# Reshaping a nanobody's interface with an Eph ligand-binding domain

The starting design was a nanobody lying across the strands and neighboring loops of its target, an Eph LBD domain-containing protein. All structures and binding effects here were computed, not measured. Numbering is sequential along each chain.

Target: NDTRYVLSYHSWEEVSGYDDSMSPIRTYQVCNVRQPNQNNWLRTDFIPRKGVLRVYVELKFSVRDCASIPNIPGSCKETFNLFYYESDGDTATDNSPLWRENPYVKVDTIAPDESFSLLEAGRINTKVRSFGPLSRDGFYLAFQDLGACMSLISVRVFFKKCSTTIANFSVPSSLHLLCCSEEQHTNIVSRTGGRER

Starting nanobody: QVQLQESGGGLVQPGGSLRLSCAASGSIGIILLMGWYRQTPGNQRELVATIWFSGVTDYADSLKGRFTISRENAENTVYLQMNSLKPEDTAIYYCKYILISSSGDGLDYWGQGTQVTVSS

Co-folded model of the target and the binder:
Amino acid sequence: NDTRYVLSYHSWEEVSGYDDSMSPIRTYQVCNVRQPNQNNWLRTDFIPRKGVLRVYVELKFSVRDCASIPNIPGSCKETFNLFYYESDGDTATDNSPLWRENPYVKVDTIAPDESFSLLEAGRINTKVRSFGPLSRDGFYLAFQDLGACMSLISVRVFFKKCSTTIANFSVPSSLHLLCCSEEQHTNIVSRTGGRER
Amino acid sequence: QVQLQESGGGLVQPGGSLRLSCAASGSIGIILLMGWYRQTPGNQRELVATIWFSGVTDYADSLKGRFTISRENAENTVYLQMNSLKPEDTAIYYCKYILISSSGDGLDYWGQGTQVTVSS
Repeated sequence: NDTRYVLSYHSWEEVSGYDDSMSPIRTYQVCNVRQPNQNNWLRTDFIPRKGVLRVYVELKFSVRDCASIPNIPGSCKETFNLFYYESDGDTATDNSPLWRENPYVKVDTIAPDESFSLLEAGRINTKVRSFGPLSRDGFYLAFQDLGACMSLISVRVFFKKCSTTIANFSVPSSLHLLCCSEEQHTNIVSRTGGRER
Repeated sequence: QVQLQESGGGLVQPGGSLRLSCAASGSIGIILLMGWYRQTPGNQRELVATIWFSGVTDYADSLKGRFTISRENAENTVYLQMNSLKPEDTAIYYCKYILISSSGDGLDYWGQGTQVTVSS
């Protein structure tokens, strides 16, 4: 049975559809630029680590320029924060862990490219970040909005694996170029977190 | 495939008003942004107004107060209300939609353009 979340007027909203090839599209949008003290969280489903130590995350997103909004409060933001939380198994719920830094670990503040222009309204930015070393069975990604008007369009998780067969040759550096391959995982953005503090 | 149909252009006297509309048909998917641009001969297209997924609007500074962009929530249609028109508003007006693809890329769609002529 599909689980439904009740979204506040001031939290992330899922916007879904299909392209003309019937490929699914799922985005998450938030735009509470006129209210101060925004703290809106979004969390992925559990992502197994599969033994890797470092994870790479590609983010595609669009953020509206605050300067273009009439009479905009100083609380308007043009960035969002990326977090992760390691767990042994798929244990997270709407109420645990708490929606804040600690237990979530901040990876970075994510910003659009510096060239804002009205002619480039709706520009989709691509940023990559990584984190590690990881030690638990897997992790969650989380995204914190503090008052931006934005759409989170795509989240891609990938990591590198090295073959154990190549590692048995005991030849440094040159075998690293031959050992490692990238493995990619699909877009994983599925849960809206609660509003807080 | 997505098709955009503009309407509402024409000839108007200075100080008059026009309302442009742009309806999108086909497999729309998710709209990130809709907007209006205009172009005079020998110049690049310039932004007139945009409306975001959230309903928040942007306007070129010189047009604030005279032009209003809006959308029809139940339809994939965007409007531009143009008041107090001046001869310098004469241009071809294009609507633009930015749709989100399944790969997360933005797909720009432009209308064919509609002529607005403001002359005494």

CDR1 lay along target V15 to G17, CDR2 gathered around target C31 and R64, and CDR3 reached target D19 and I153. The framework rested on target L118 and L119. Each step modified the baseline, the best design so far.

## Step 1: D58->L/I100->L

In CDR2, D58 formed a salt bridge with target R64 and a hydrogen bond with S68; CDR3's I100 touched target T27 and I153. This pair is worth a look because it greatly impaired predicted binding. No reliable pose emerged, but leucine cannot make aspartate's polar bonds, a plausible cost.

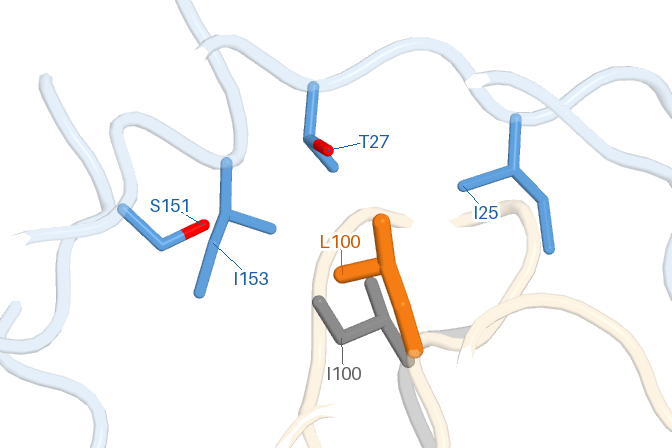
I100->L overlaid on the earlier pose near target T27 and I153, with the old side chain gray, the new orange and target residues blue. Here and below, any dashes link polar atoms that lie close in one sampled model; the text counts only contacts that most of the models share.

## Step 2: S27->V/F53->W

CDR1's S27 touched target D20, and CDR2's F53 lay against target Q29 and M150. The changes left the predicted hold about as it was, and were not kept. V27 found no steady partner, while W53 traded target M150 for V30. New CDR1 contacts with target Y18 and D19 may have offset the losses.

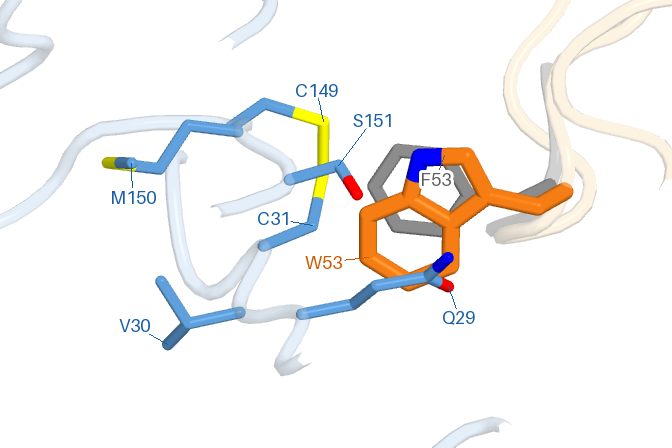
F53->W beside target Q29, V30 and M150.

## Step 3: L33->P/D58->L

CDR1's L33 rested on target A121, and D58 bonded to target R64 and S68. Grafting these changes onto the baseline loosened its modeled grip. The pose was uncertain; losing the salt bridge or constraining CDR1 with proline could have been responsible.

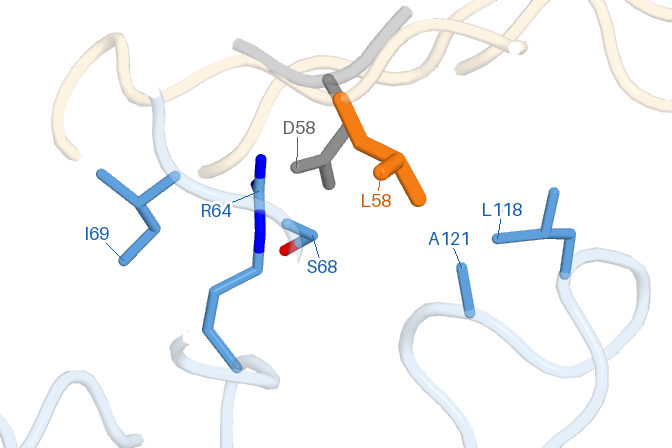
D58->L beside target R64 and S68.

## Step 4: W52->F/S54->N

Within CDR2, W52 met target R64 and G122, and S54 met target C31. This variant's affinity was estimated to be far below the baseline's. Without a dependable pose, contacts could not show whether the smaller ring, the polar amide or their combination was at fault.

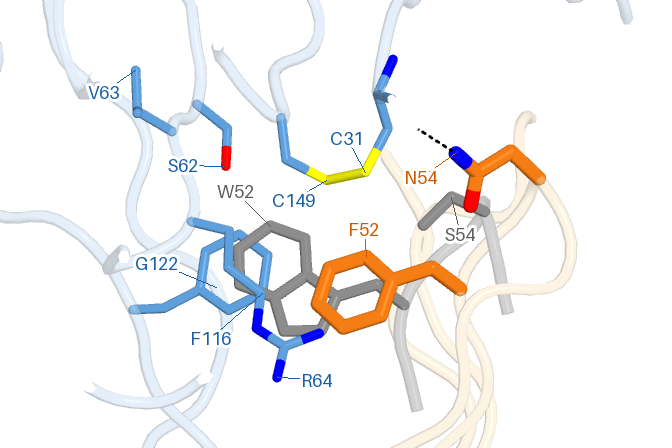
W52->F/S54->N among target C31, R64 and G122.

## Step 5: I100->V/S102->Y

In CDR3, I100 touched target T27 and I153, while S102 hydrogen-bonded to target D19 and touched S23. The model suggested that these changes left affinity lower than before. V100 met target I124 and I153, and Y102 met target D19, D20 and I25. The pose shifted, perhaps to accommodate tyrosine, and binder I30 lost target V15 and S16.

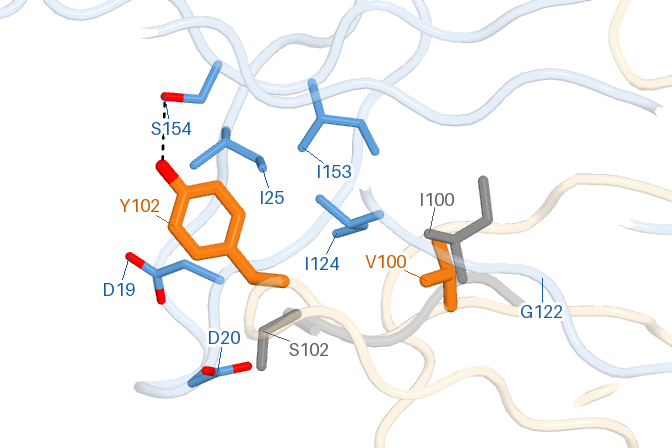
I100->V/S102->Y near target D19, I25 and I153, with the old binder overlaid on the new pose.

## Step 6: L32->F/W52->F

CDR1's L32 sat against target S62, G122 and I124, and W52 against target R64 and G122. The pair deserves attention because it sharply weakened predicted binding. The binder could not be placed reliably. Since both residues met target G122, reshaping them together may have spoiled a shared fit.

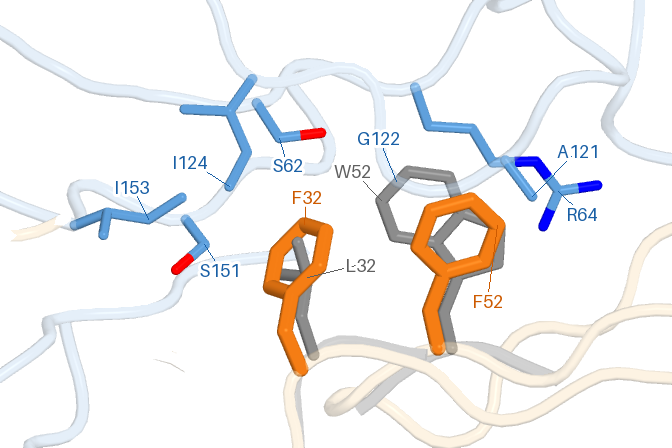
L32->F/W52->F around target S62, R64 and G122.

## Step 7: V56->M/S101->H

CDR2's V56 touched target C31, while CDR3's S101 only grazed target I25. The changes left the predicted hold tighter, and both entered the baseline.

M56 kept target C31 and reached V33, R64 and I69, whereas H101 merely brushed target D19 and I25. Binder G29 also gained a backbone hydrogen bond with target Y18. Methionine's long, flexible side chain probably covered nonpolar surface beyond valine's reach, although it was not tested alone.

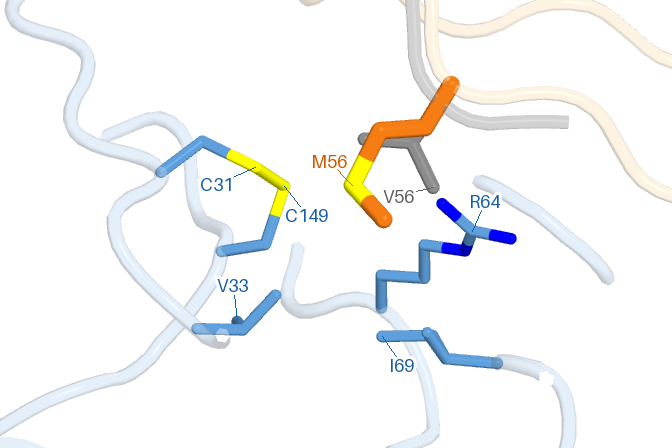
V56->M among target C31, V33, R64 and I69.

## Step 8: D58->E/G106->V

D58 still bonded to target R64 and S68, and CDR3's G106 skimmed target I124. Adding these changes to the new baseline greatly loosened its computed grip. V106 settled against target I124, and E58 kept the salt bridge but lost the hydrogen bond. Binder T57 also lost its backbone bond to target R64, suggesting that a longer acid may disturb the local geometry despite preserving charge.

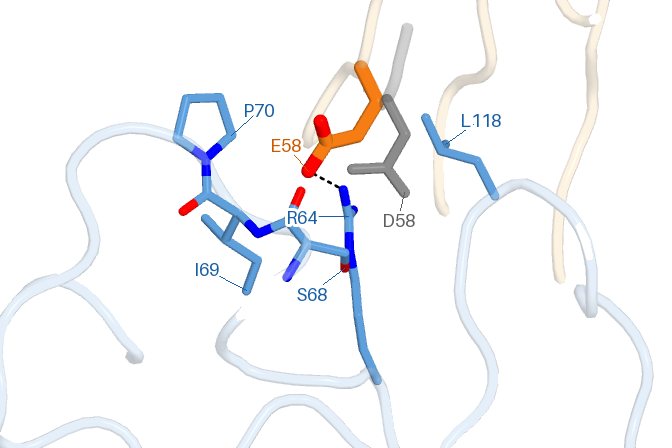
D58->E beside target R64, S68 and P70.

## Step 9: K96->W/S102->D

CDR3's K96 hydrogen-bonded to the backbone of target L119, while S102 bonded to target D19 and touched I25. The variant's estimated affinity fell far below the baseline's. No trustworthy pose was found. Bulky tryptophan may have disrupted the backbone bond, and aspartate may have been repelled by target D19.

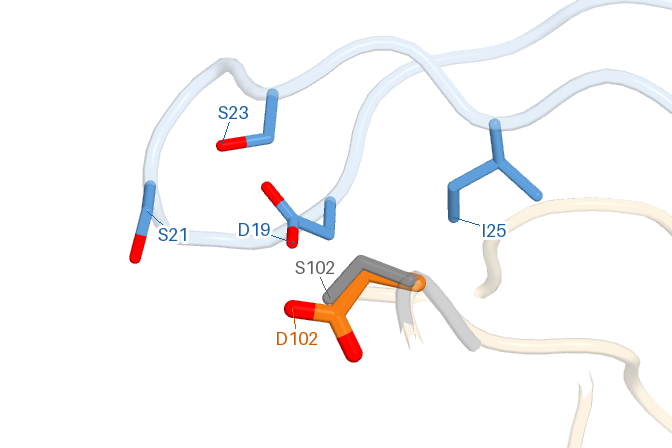
S102->D near target D19 and I25.

## Step 10: F53->D/S102->R

F53 lay against target Q29 and M150, and S102 engaged target D19 and I25. According to the model, these changes lowered affinity. D53 only brushed target Q29, and R102 scarcely reached target D19 and I25. Lost nonpolar packing and hydrogen bonds probably both mattered; placing arginine near an acid produced no salt bridge.

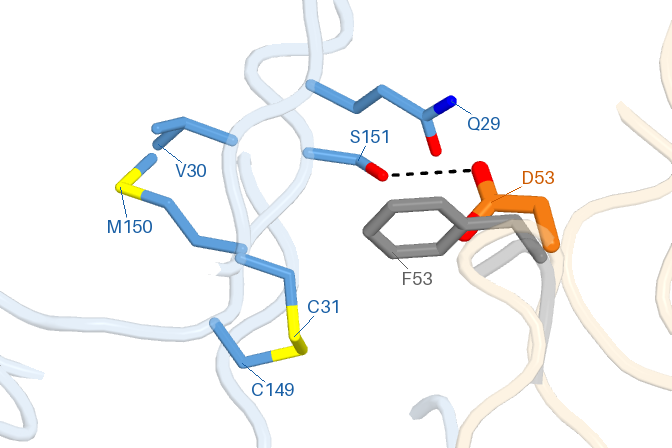
F53->D beside target Q29 and M150.

## Step 11: F53->I/S54->F

F53 touched target Q29 and M150, and its neighbor S54 touched target C31. This pair merits a look because it improved predicted binding, and both changes were carried forward.

I53 met target V15 and Q29, while F54 spread over target C31, R64, C149 and M150. Binder M56 also reached target C149. Moving the aromatic ring one position along probably covered this sulfur-rich patch better, though the two contributions could not be separated.

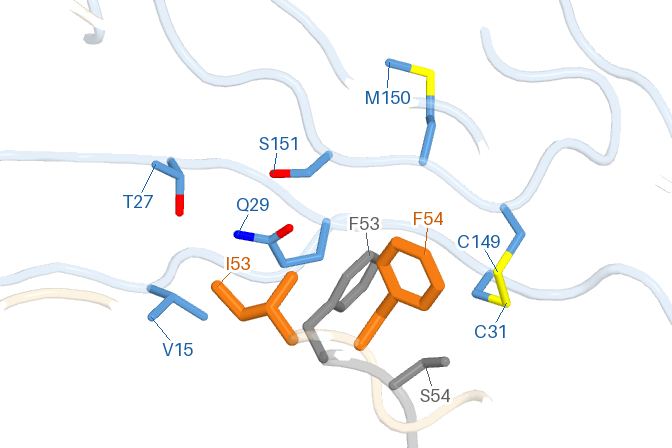
F53->I/S54->F among target Q29, C31, C149 and M150.

## Step 12: G29->S/W52->F

CDR1's G29 grazed target Y18, and W52 rested on target R64 and G122. The changes tightened the modeled hold, and both joined the baseline.

S29 hydrogen-bonded to the backbone of target Y18. F52 met target S62, R64 and C149, while binder I53 gained target C149 and M150. W52->F had appeared in poorly faring pairs in steps 4 and 6, so either its partners caused those losses or the remodeled CDR2 better suited a smaller ring. The new serine could also have supplied the gain.

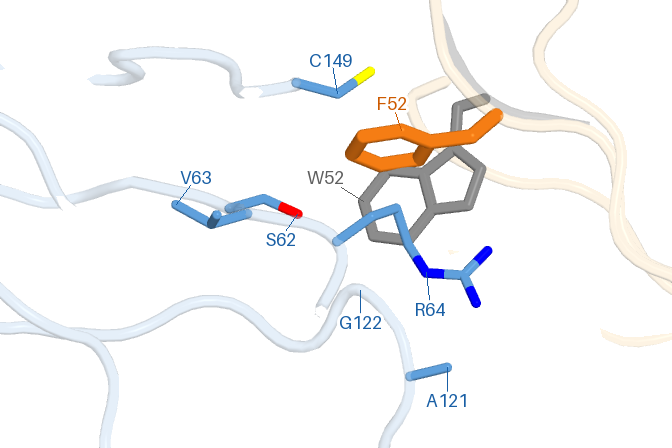
W52->F beside target S62, R64 and C149.

## Step 13: I53->L/G104->K

I53 contacted target Q29, C149 and M150, while CDR3's G104 skimmed target I25. Grafting the pair onto the baseline greatly loosened its predicted grip. L53 traded target C149 for S151, K104 reached target I153 and S154, and binder F54 lost target E13. These modest shifts did not explain so large a drop.

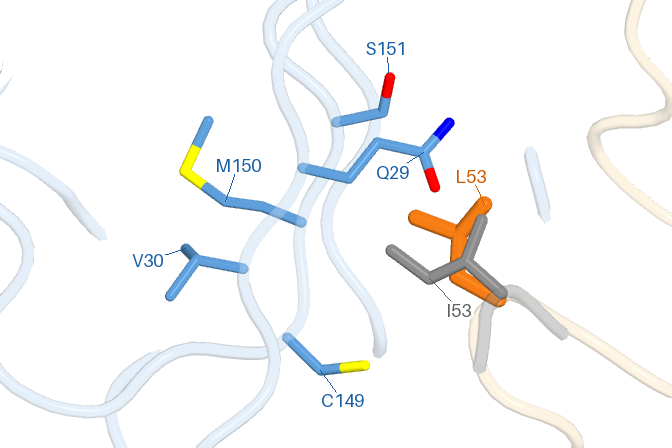
I53->L near target C149, M150 and S151.

## Step 14: F52->Y/I100->N

F52 lay against target S62, R64 and C149, and I100 against target I153. This variant's affinity was estimated to be much lower than the baseline's. Its placement was uncertain, but both changes put polar groups at packing positions, where shedding water may have been costly.

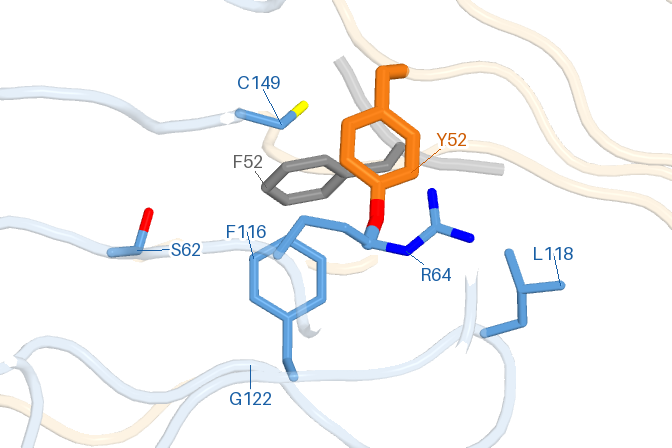
F52->Y among target S62, R64 and C149.

## Step 15: I53->L/G106->P

I53 touched target Q29, C149 and M150, and G106 lightly met target I124. The model suggested that the pair left affinity lower than before. P106 rested on target I124, and L53 on target R64, C149, M150 and S151. However, binder F52 lost target C149, and F54 again lost target E13. Leucine's different branching may have unsettled its neighbors, or proline may have strained CDR3.

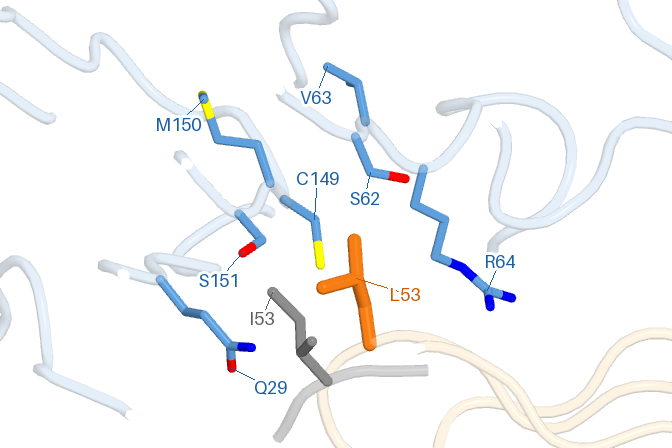
I53->L beside target R64, C149 and M150.

## The resulting design

The best design came from step 12 and carried G29->S/W52->F/F53->I/S54->F/V56->M/S101->H. Its predicted binding was far better than the starting design's, and its interface was modeled with confidence.

Final nanobody: QVQLQESGGGLVQPGGSLRLSCAASGSISIILLMGWYRQTPGNQRELVATIFIFGMTDYADSLKGRFTISRENAENTVYLQMNSLKPEDTAIYYCKYILIHSSGDGLDYWGQGTQVTVSS

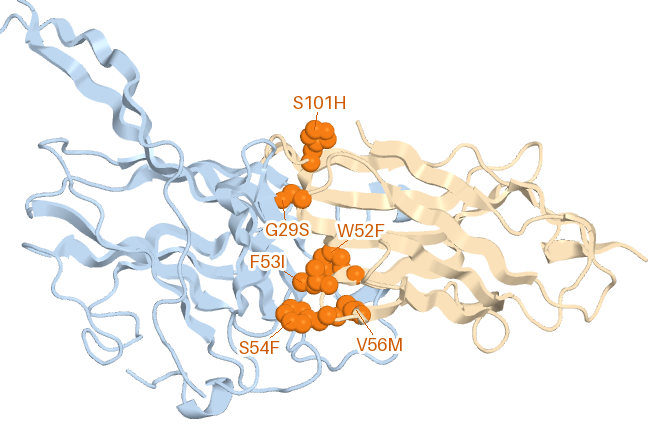
The final complex, with the target pale blue, the binder pale orange and the changed side chains as orange spheres.

## What this target wants from a binder

The predictions favored a hydrophobic CDR2 over target C31, C149 and M150: phenylalanine at binder positions 52 and 54, isoleucine at 53 and methionine at 56. Beside these, the short acid D58 suited target R64.

Elsewhere, they favored small hydrogen-bonding serines at binder positions 29 and 102, facing target Y18 to D20. Aliphatic I30 covered target V15 to G17, while binder L32, I98 and I100 covered the patch around target I124 and I153. Binder Y37, L47 and W110 rested on target L118 and L119, with binder K96 bonding to the backbone there.

Because changes came in pairs, the cautions are tentative. The predictions disfavored replacing binder D58 or I100, putting bulk or charge at 102, using leucine or aspartate at 53, and replacing the CDR3 glycines at 104 and 106.